# A nanobody against ribosomal protein uS15

The starting design is a nanobody modelled against the largely helical small ribosomal subunit protein uS15. All structures and binding outcomes here come from computation rather than experiment.

Target: MAITQERKNQLINEFKTHESDTGSPEVQIAILTDSINNLNEHLRTHKKDHHSRRGLLKMVGKRRNLLTYLRNKDVTRYRELINKLGLRR

Starting nanobody: QVQLVESGGGLVQPGGSLRLSCAASGIDGGISYAGWYRQAPGKQRELVARSLGRVTPNYADSVKGRFTISRDNDKSTVYLQMNSLKPEDTAVYYCNIQLLYVEDDGREESWGQGTQVTVSS

Modelled complex:
Amino acid sequence: MAITQERKNQLINEFKTHESDTGSPEVQIAILTDSINNLNEHLRTHKKDHHSRRGLLKMVGKRRNLLTYLRNKDVTRYRELINKLGLRR
Amino acid sequence: QVQLVESGGGLVQPGGSLRLSCAASGIDGGISYAGWYRQAPGKQRELVARSLGRVTPNYADSVKGRFTISRDNDKSTVYLQMNSLKPEDTAVYYCNIQLLYVEDDGREESWGQGTQVTVSS
């Protein structure tokens, strides 16, 4: 489930922490969250696509690591990010 | 347990408007993901609009500029404003709400039972 370049650019723009930011934890986590949601939707109707399910698990792990990193680095940024994405604790 | 009550469907002439509502109960806190899907006879269910947190919503190309998803977190309600309706918008519309957690294992998902929208002269 590939994220479109248009959607990726939208997420970068909405989550950038400064004008040239394309890779901060906020941007990466936003892109991963969108990709995870798309892949979960795909797997709803393609339940035996084990390759995609393995990809999902990798993205979930990467997002978890980035969330932990951001929380440890700057709890205020972490809280703003999860609130903006609607992620619950 | 989250329960969804959909309303606002009905029969409308081409060019008309309808506002669908999806009221969620059993939620303590905000909605993470909200989506509207539709299924026309003989077709697969398709995504119409989705909203994740406060990110700008996404729409199917066939409804861009005509449909608007919104939400009222205080009322735990999601809306779909449908303007300039066309006969091809005729379908059963379904609300999907998900609670997403920082730990992805906690994902909770609920579907409404559907509300009929018929666009006919």

Numbering is sequential along each chain, not by an antibody scheme. The binder's CDR1 and CDR3 hold the target's C-terminal loop, largely through backbone hydrogen bonds to R88. CDR2 reaches target R7, E14, F15, D34 and K84, while the framework and the end of CDR3 lie against the helix bearing target N40, E41 and R44.

Each candidate is compared with the parent sequence, the best design so far. Changes are always in the binder.

## L52->I

This CDR2 change ranks better. Leucine only grazes the target, whereas isoleucine packs on target N37. Nearby, binder Y33 gains a hydrogen bond to target E41 and binder V55 packs on target L85, so the branch closer to the backbone may help seat the surrounding loops. This becomes the parent sequence.

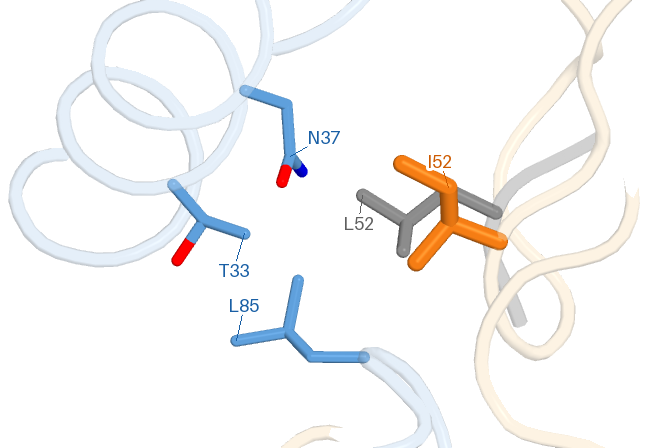
L52->I near target T33, N37 and L85, with the old side chain gray, the new one orange and target residues blue. These views use one predicted model apiece and draw its polar contacts as dashes; some don't hold up in repeat predictions, and the text doesn't count them.

## G30->N

Predicted affinity is essentially unchanged. Both residues at this CDR1 position bond to target R88 through the backbone, which needs no particular side chain. The parent sequence stays.

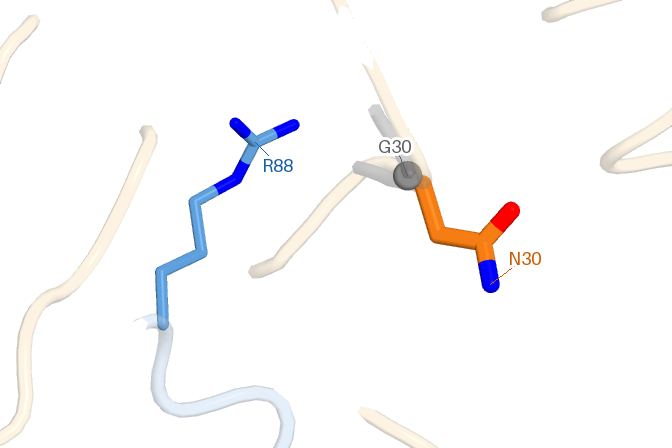
G30->N beside target R88.

## G30->N + T56->L

The pair ranks worse and is dropped. Since G30->N alone is neutral, the likely cause is position 56 in CDR2. Leucine keeps the backbone bonds and packs on target Q10 and E14, but lacks the hydroxyl through which threonine bonds to that glutamate.

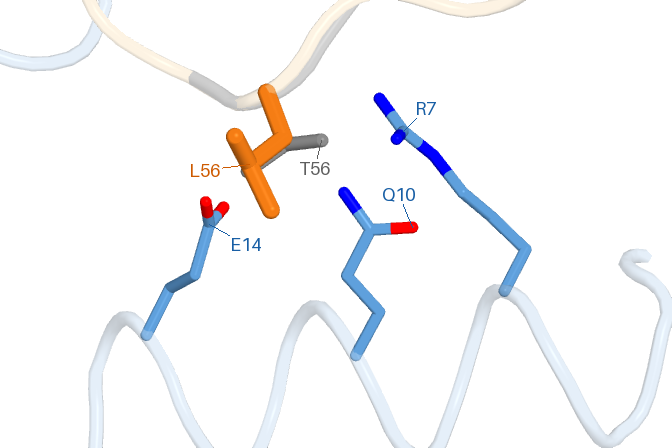
T56->L with target R7, Q10 and E14.

## L100->M + Y101->A + D105->N

Predicted affinity falls with these CDR3 changes, and none is kept. Binder M100 adds packing on target L87, and binder N105 on target V60. Alanine, however, gives up the tyrosine's packing on target R88. Losing an aromatic face against arginine is a plausible cost, though it is not isolated here.

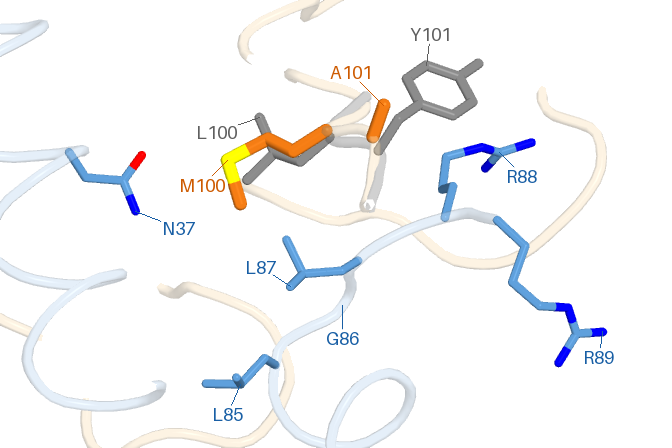
L100->M and Y101->A with target N37 and L85 through R89.

## Q98->N + L100->I + R107->L

This candidate ranks far worse and is discarded. Binder position 98 remains marginal, and I100 adds packing on target L87. Binder R107 loses its hydrogen bond to target N37 and its packing on N40, suggesting that a shorter, nonpolar leucine suits this polar helix face poorly.

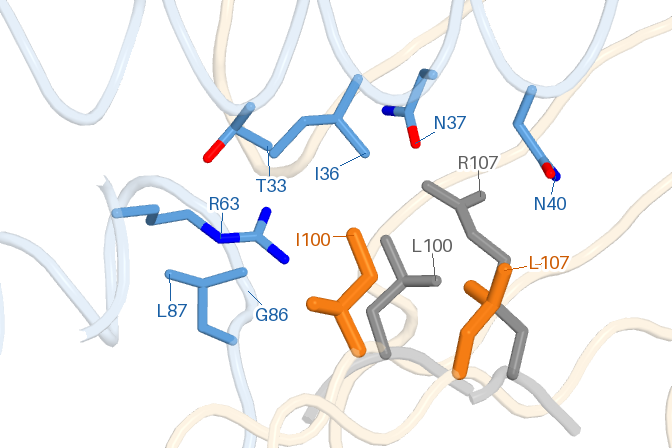
L100->I and R107->L among target T33, N37, N40 and L87.

## S32->E + T56->S

The ranking holds about level, so the parent sequence stands. In CDR1, E32 trades a hydrogen bond to the backbone of target G86 for packing there and a salt bridge with R88. Binder S56 preserves the bond to target E14, supporting the idea that the hydroxyl is threonine's useful part.

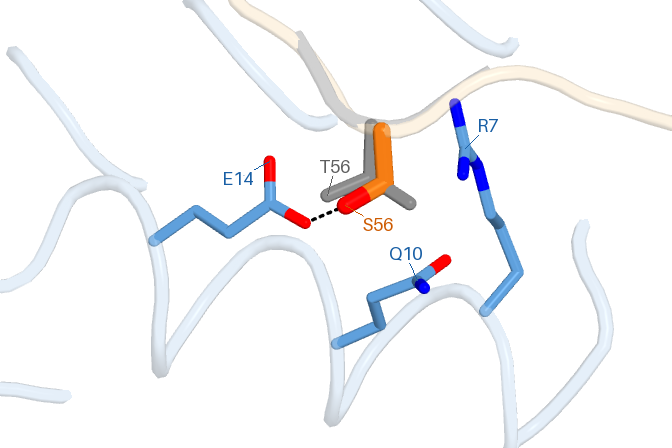
T56->S with target R7, Q10 and E14.

## T56->L + E103->V + R107->L

Predicted affinity is much lower, and the changes are rejected. Binder L56 now loses both side-chain and backbone bonds to target E14, while binder L107 makes no steady contact. Position 103 is peripheral before and after. Both leucines remove polar contacts, and their costs may add up.

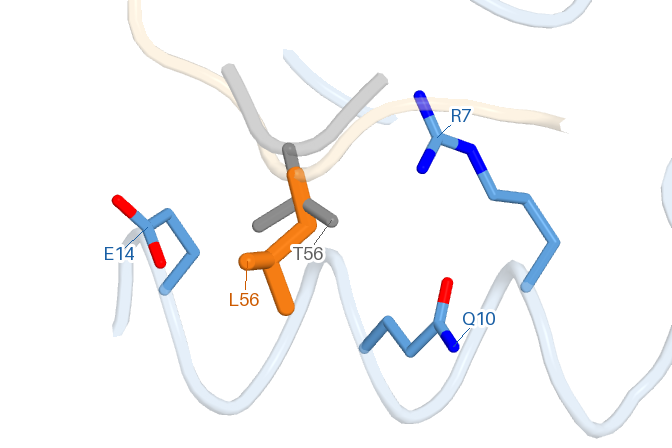
T56->L beside target R7, Q10 and E14.

## R54->A + V55->D + T56->D

The result ranks far worse, with no reliably modelled complex, and is dropped. In the parent sequence, these CDR2 residues pack on target K84, F15 and L85 and bond to E14. Putting carboxylates against a hydrophobic patch and a glutamate is probably unfavorable, but there are no trustworthy new contacts to check.

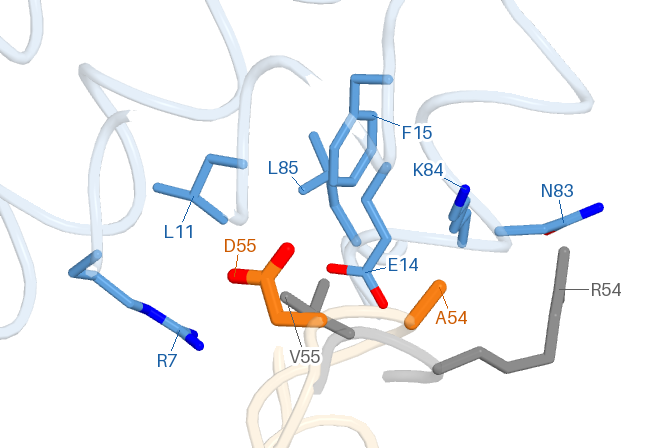
V55->D and R54->A laid onto the parent's pose, near target E14, F15, K84 and L85.

## L100->F

Phenylalanine ranks worse and is not kept. It retains the backbone bond to target R88 and adds packing on N37 and L87. Meanwhile, binder R50 loses its packing on target N37 and approaches the like-charged target R7, and binder V55 leaves target L85. These shifts may offset the new packing.

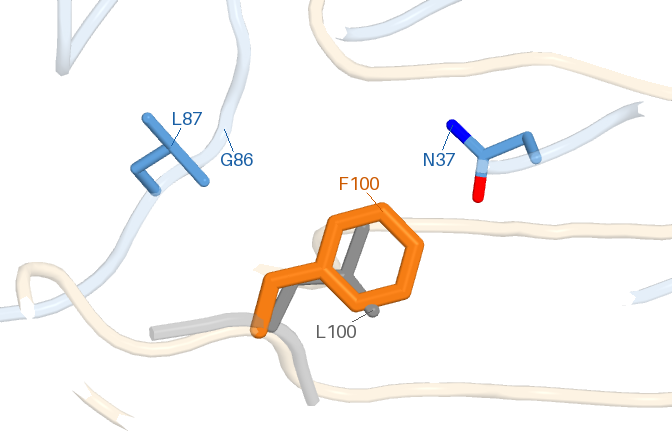
L100->F with target N37, G86 and L87.

## G30->N + L100->W + E103->D

Predicted affinity is higher, making this the parent sequence. Binder W100 packs across target T33, N37 and L87, and binder R50 gains a hydrogen bond to N37. Binder N30 keeps its backbone bond, and D103 barely reaches target R64. The broad indole is an attractive explanation, but it is not tested alone. Phenylalanine suffers similar losses nearby, so bulk by itself seems insufficient.

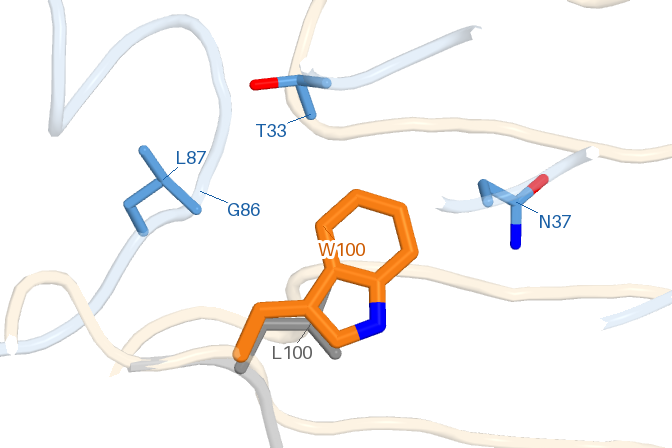
L100->W with target T33, N37, G86 and L87.

## D28->N + V102->I

These changes rank about the same and are not adopted. Binder N28 keeps the backbone bond to target R88. The larger I102 extends valine's packing on target I82 and L87 to L67 and R89, while binder R107 loses a salt bridge with target E41. Added contacts need not improve a prediction.

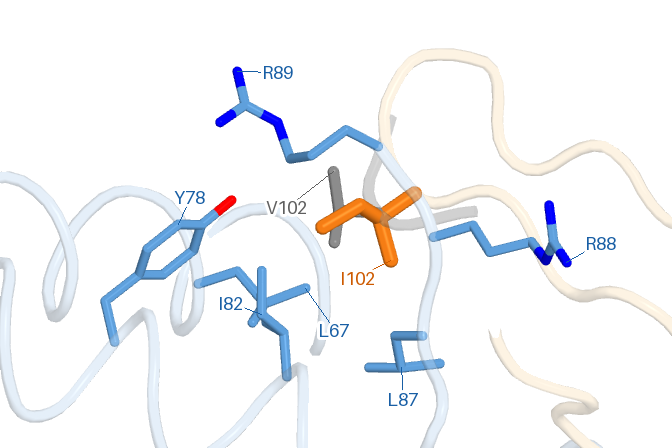
V102->I among target L67, Y78, I82 and L87 through R89.

## D28->W + N58->E + Q98->K

The candidate ranks worse, leaving the parent sequence in place. Binder W28 retains the backbone bond. Binder E58 forms a salt bridge with target R7 but sits near target D34, and binder K98 pairs with target E41 but sits near target R44. On this surface of mixed charge, each new attraction may be offset by repulsion.

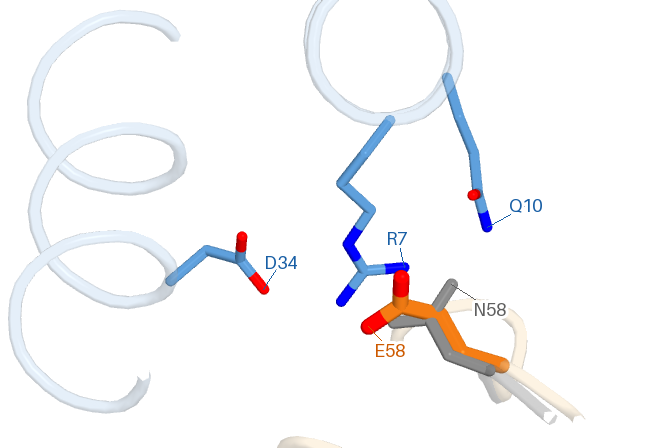
N58->E with target R7, Q10 and D34.

## Y33->S + W100->Q + R107->Y

Predicted affinity drops sharply, and nothing is carried forward. Binder S33 loses the packing on target N37, and Q100 replaces the indole's broad packing with a hydrogen bond to N37. Binder Y107 still packs on target N40 but cannot form the salt bridge with E41. Binder R50 also loses its salt bridge with target D34, so the damage appears widespread.

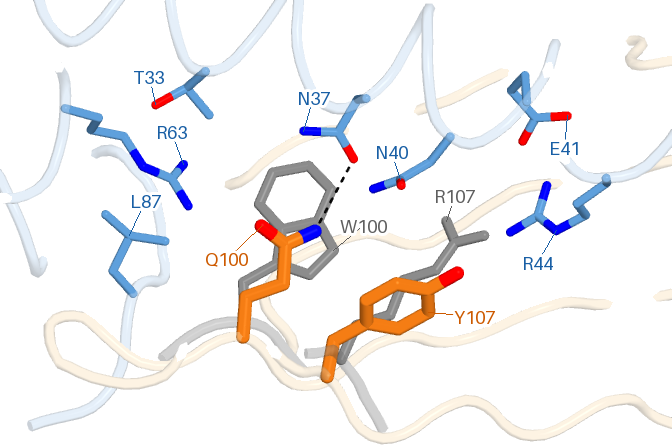
W100->Q and R107->Y with target T33, N37, N40, E41 and L87.

## S32->Q + Y33->N + I52->L

This combination ranks far worse and is set aside. Binder Q32 packs on target G86 without serine's hydrogen bond, and N33 has no steady contact. Binder L52 packs on target L85, where isoleucine was only grazing. Binder R50 shifts from target D34 to E41, suggesting that the center of the interface has rearranged.

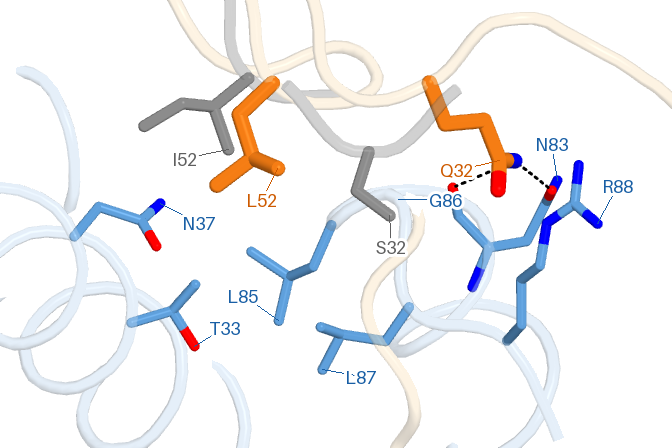
I52->L and S32->Q with target T33, N37, N83 and L85 through R88.

## I27->Y + N58->D + E109->L

Predicted affinity is lower, so the parent sequence remains. Binder Y27 gains a hydrogen bond to target R88 as binder D28 loses its own. Binder D58 packs on target R7 without asparagine's hydrogen bond. Binder L109 gives up the salt bridge with target R44, a possible cost even though binder E108 takes over that pairing.

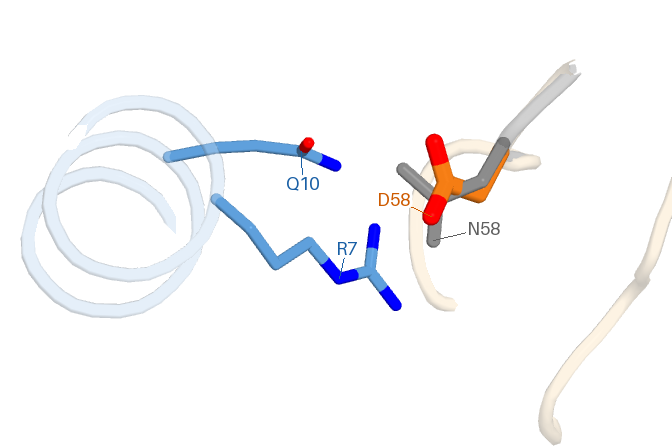
N58->D with target R7 and Q10.

## R54->K

The ranking hardly moves, and arginine stays. Lysine makes the same backbone bond and packing with target K84, so either long side chain appears to serve.

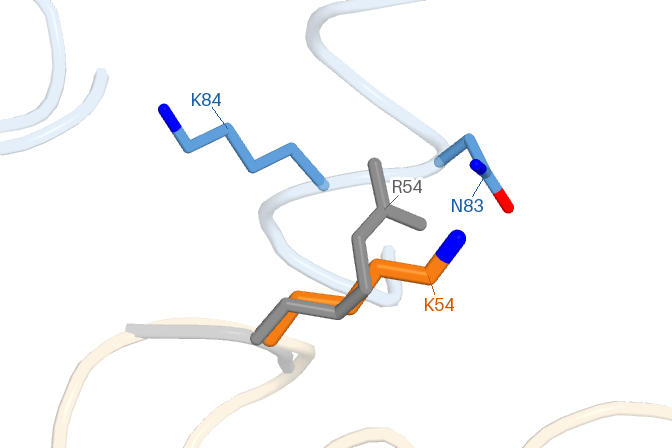
R54->K beside target N83 and K84.

## N58->D + D104->P

The pair ranks better and is kept. Binder D58 again packs on target R7 without the hydrogen bond, although its charge suits that neighbor. Position 104 has no steady contact before or after. Proline may restrain CDR3, where D103 gains a salt bridge with target R71 and V102 moves from target I82 to L67. Neither change is tested alone, and N58->D also occurs in a worse candidate, so the credit is uncertain.

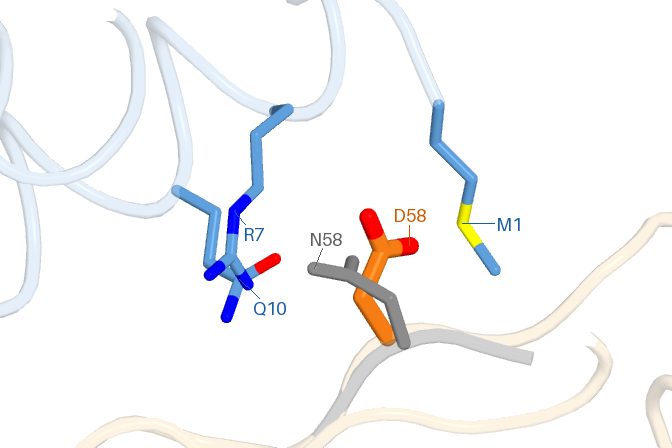
N58->D with target M1, R7 and Q10.

## What the target wants

The best design combines G30->N, L52->I, N58->D, L100->W, E103->D and D104->P. It ranks far better than the start, with a confidently predicted interface.

Final nanobody: QVQLVESGGGLVQPGGSLRLSCAASGIDGNISYAGWYRQAPGKQRELVARSIGRVTPDYADSVKGRFTISRDNDKSTVYLQMNSLKPEDTAVYYCNIQLWYVDPDGREESWGQGTQVTVSS

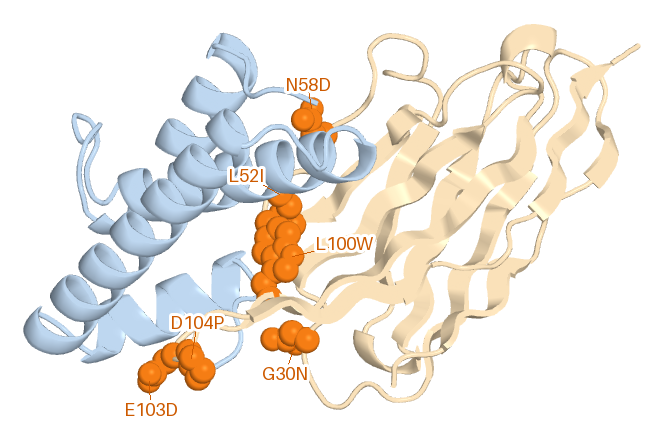
The final complex, with the target pale blue, the binder pale orange and side chains that differ from the start as orange spheres.

The predictions favor preserving the backbone bonds from binder positions 28 to 30, 100 and 102 to target R88, with an aromatic residue at binder 101. Binder 102 suits valine or isoleucine against target L87. Around target N37, the favored set is binder Y33, R50, I52 and W100, with R50 also pairing with target D34.

Elsewhere in CDR2, the predictions favor a long side chain at 54 against target K84, a hydrophobic one at 55 against F15 and a small hydroxyl at 56 for E14. In CDR3, the best design keeps R107 against target N40 and uses acidic residues at 103, 105 and 109 to meet target R71, R64 and R44.

The predictions argue against leucine at binder 56 and phenylalanine at 100. More tentatively, since the evidence comes from combined changes, they disfavor shrinking binder Y33 or Y101, replacing R107, making 55 and 56 acidic, or adding charges that meet like charges on the target.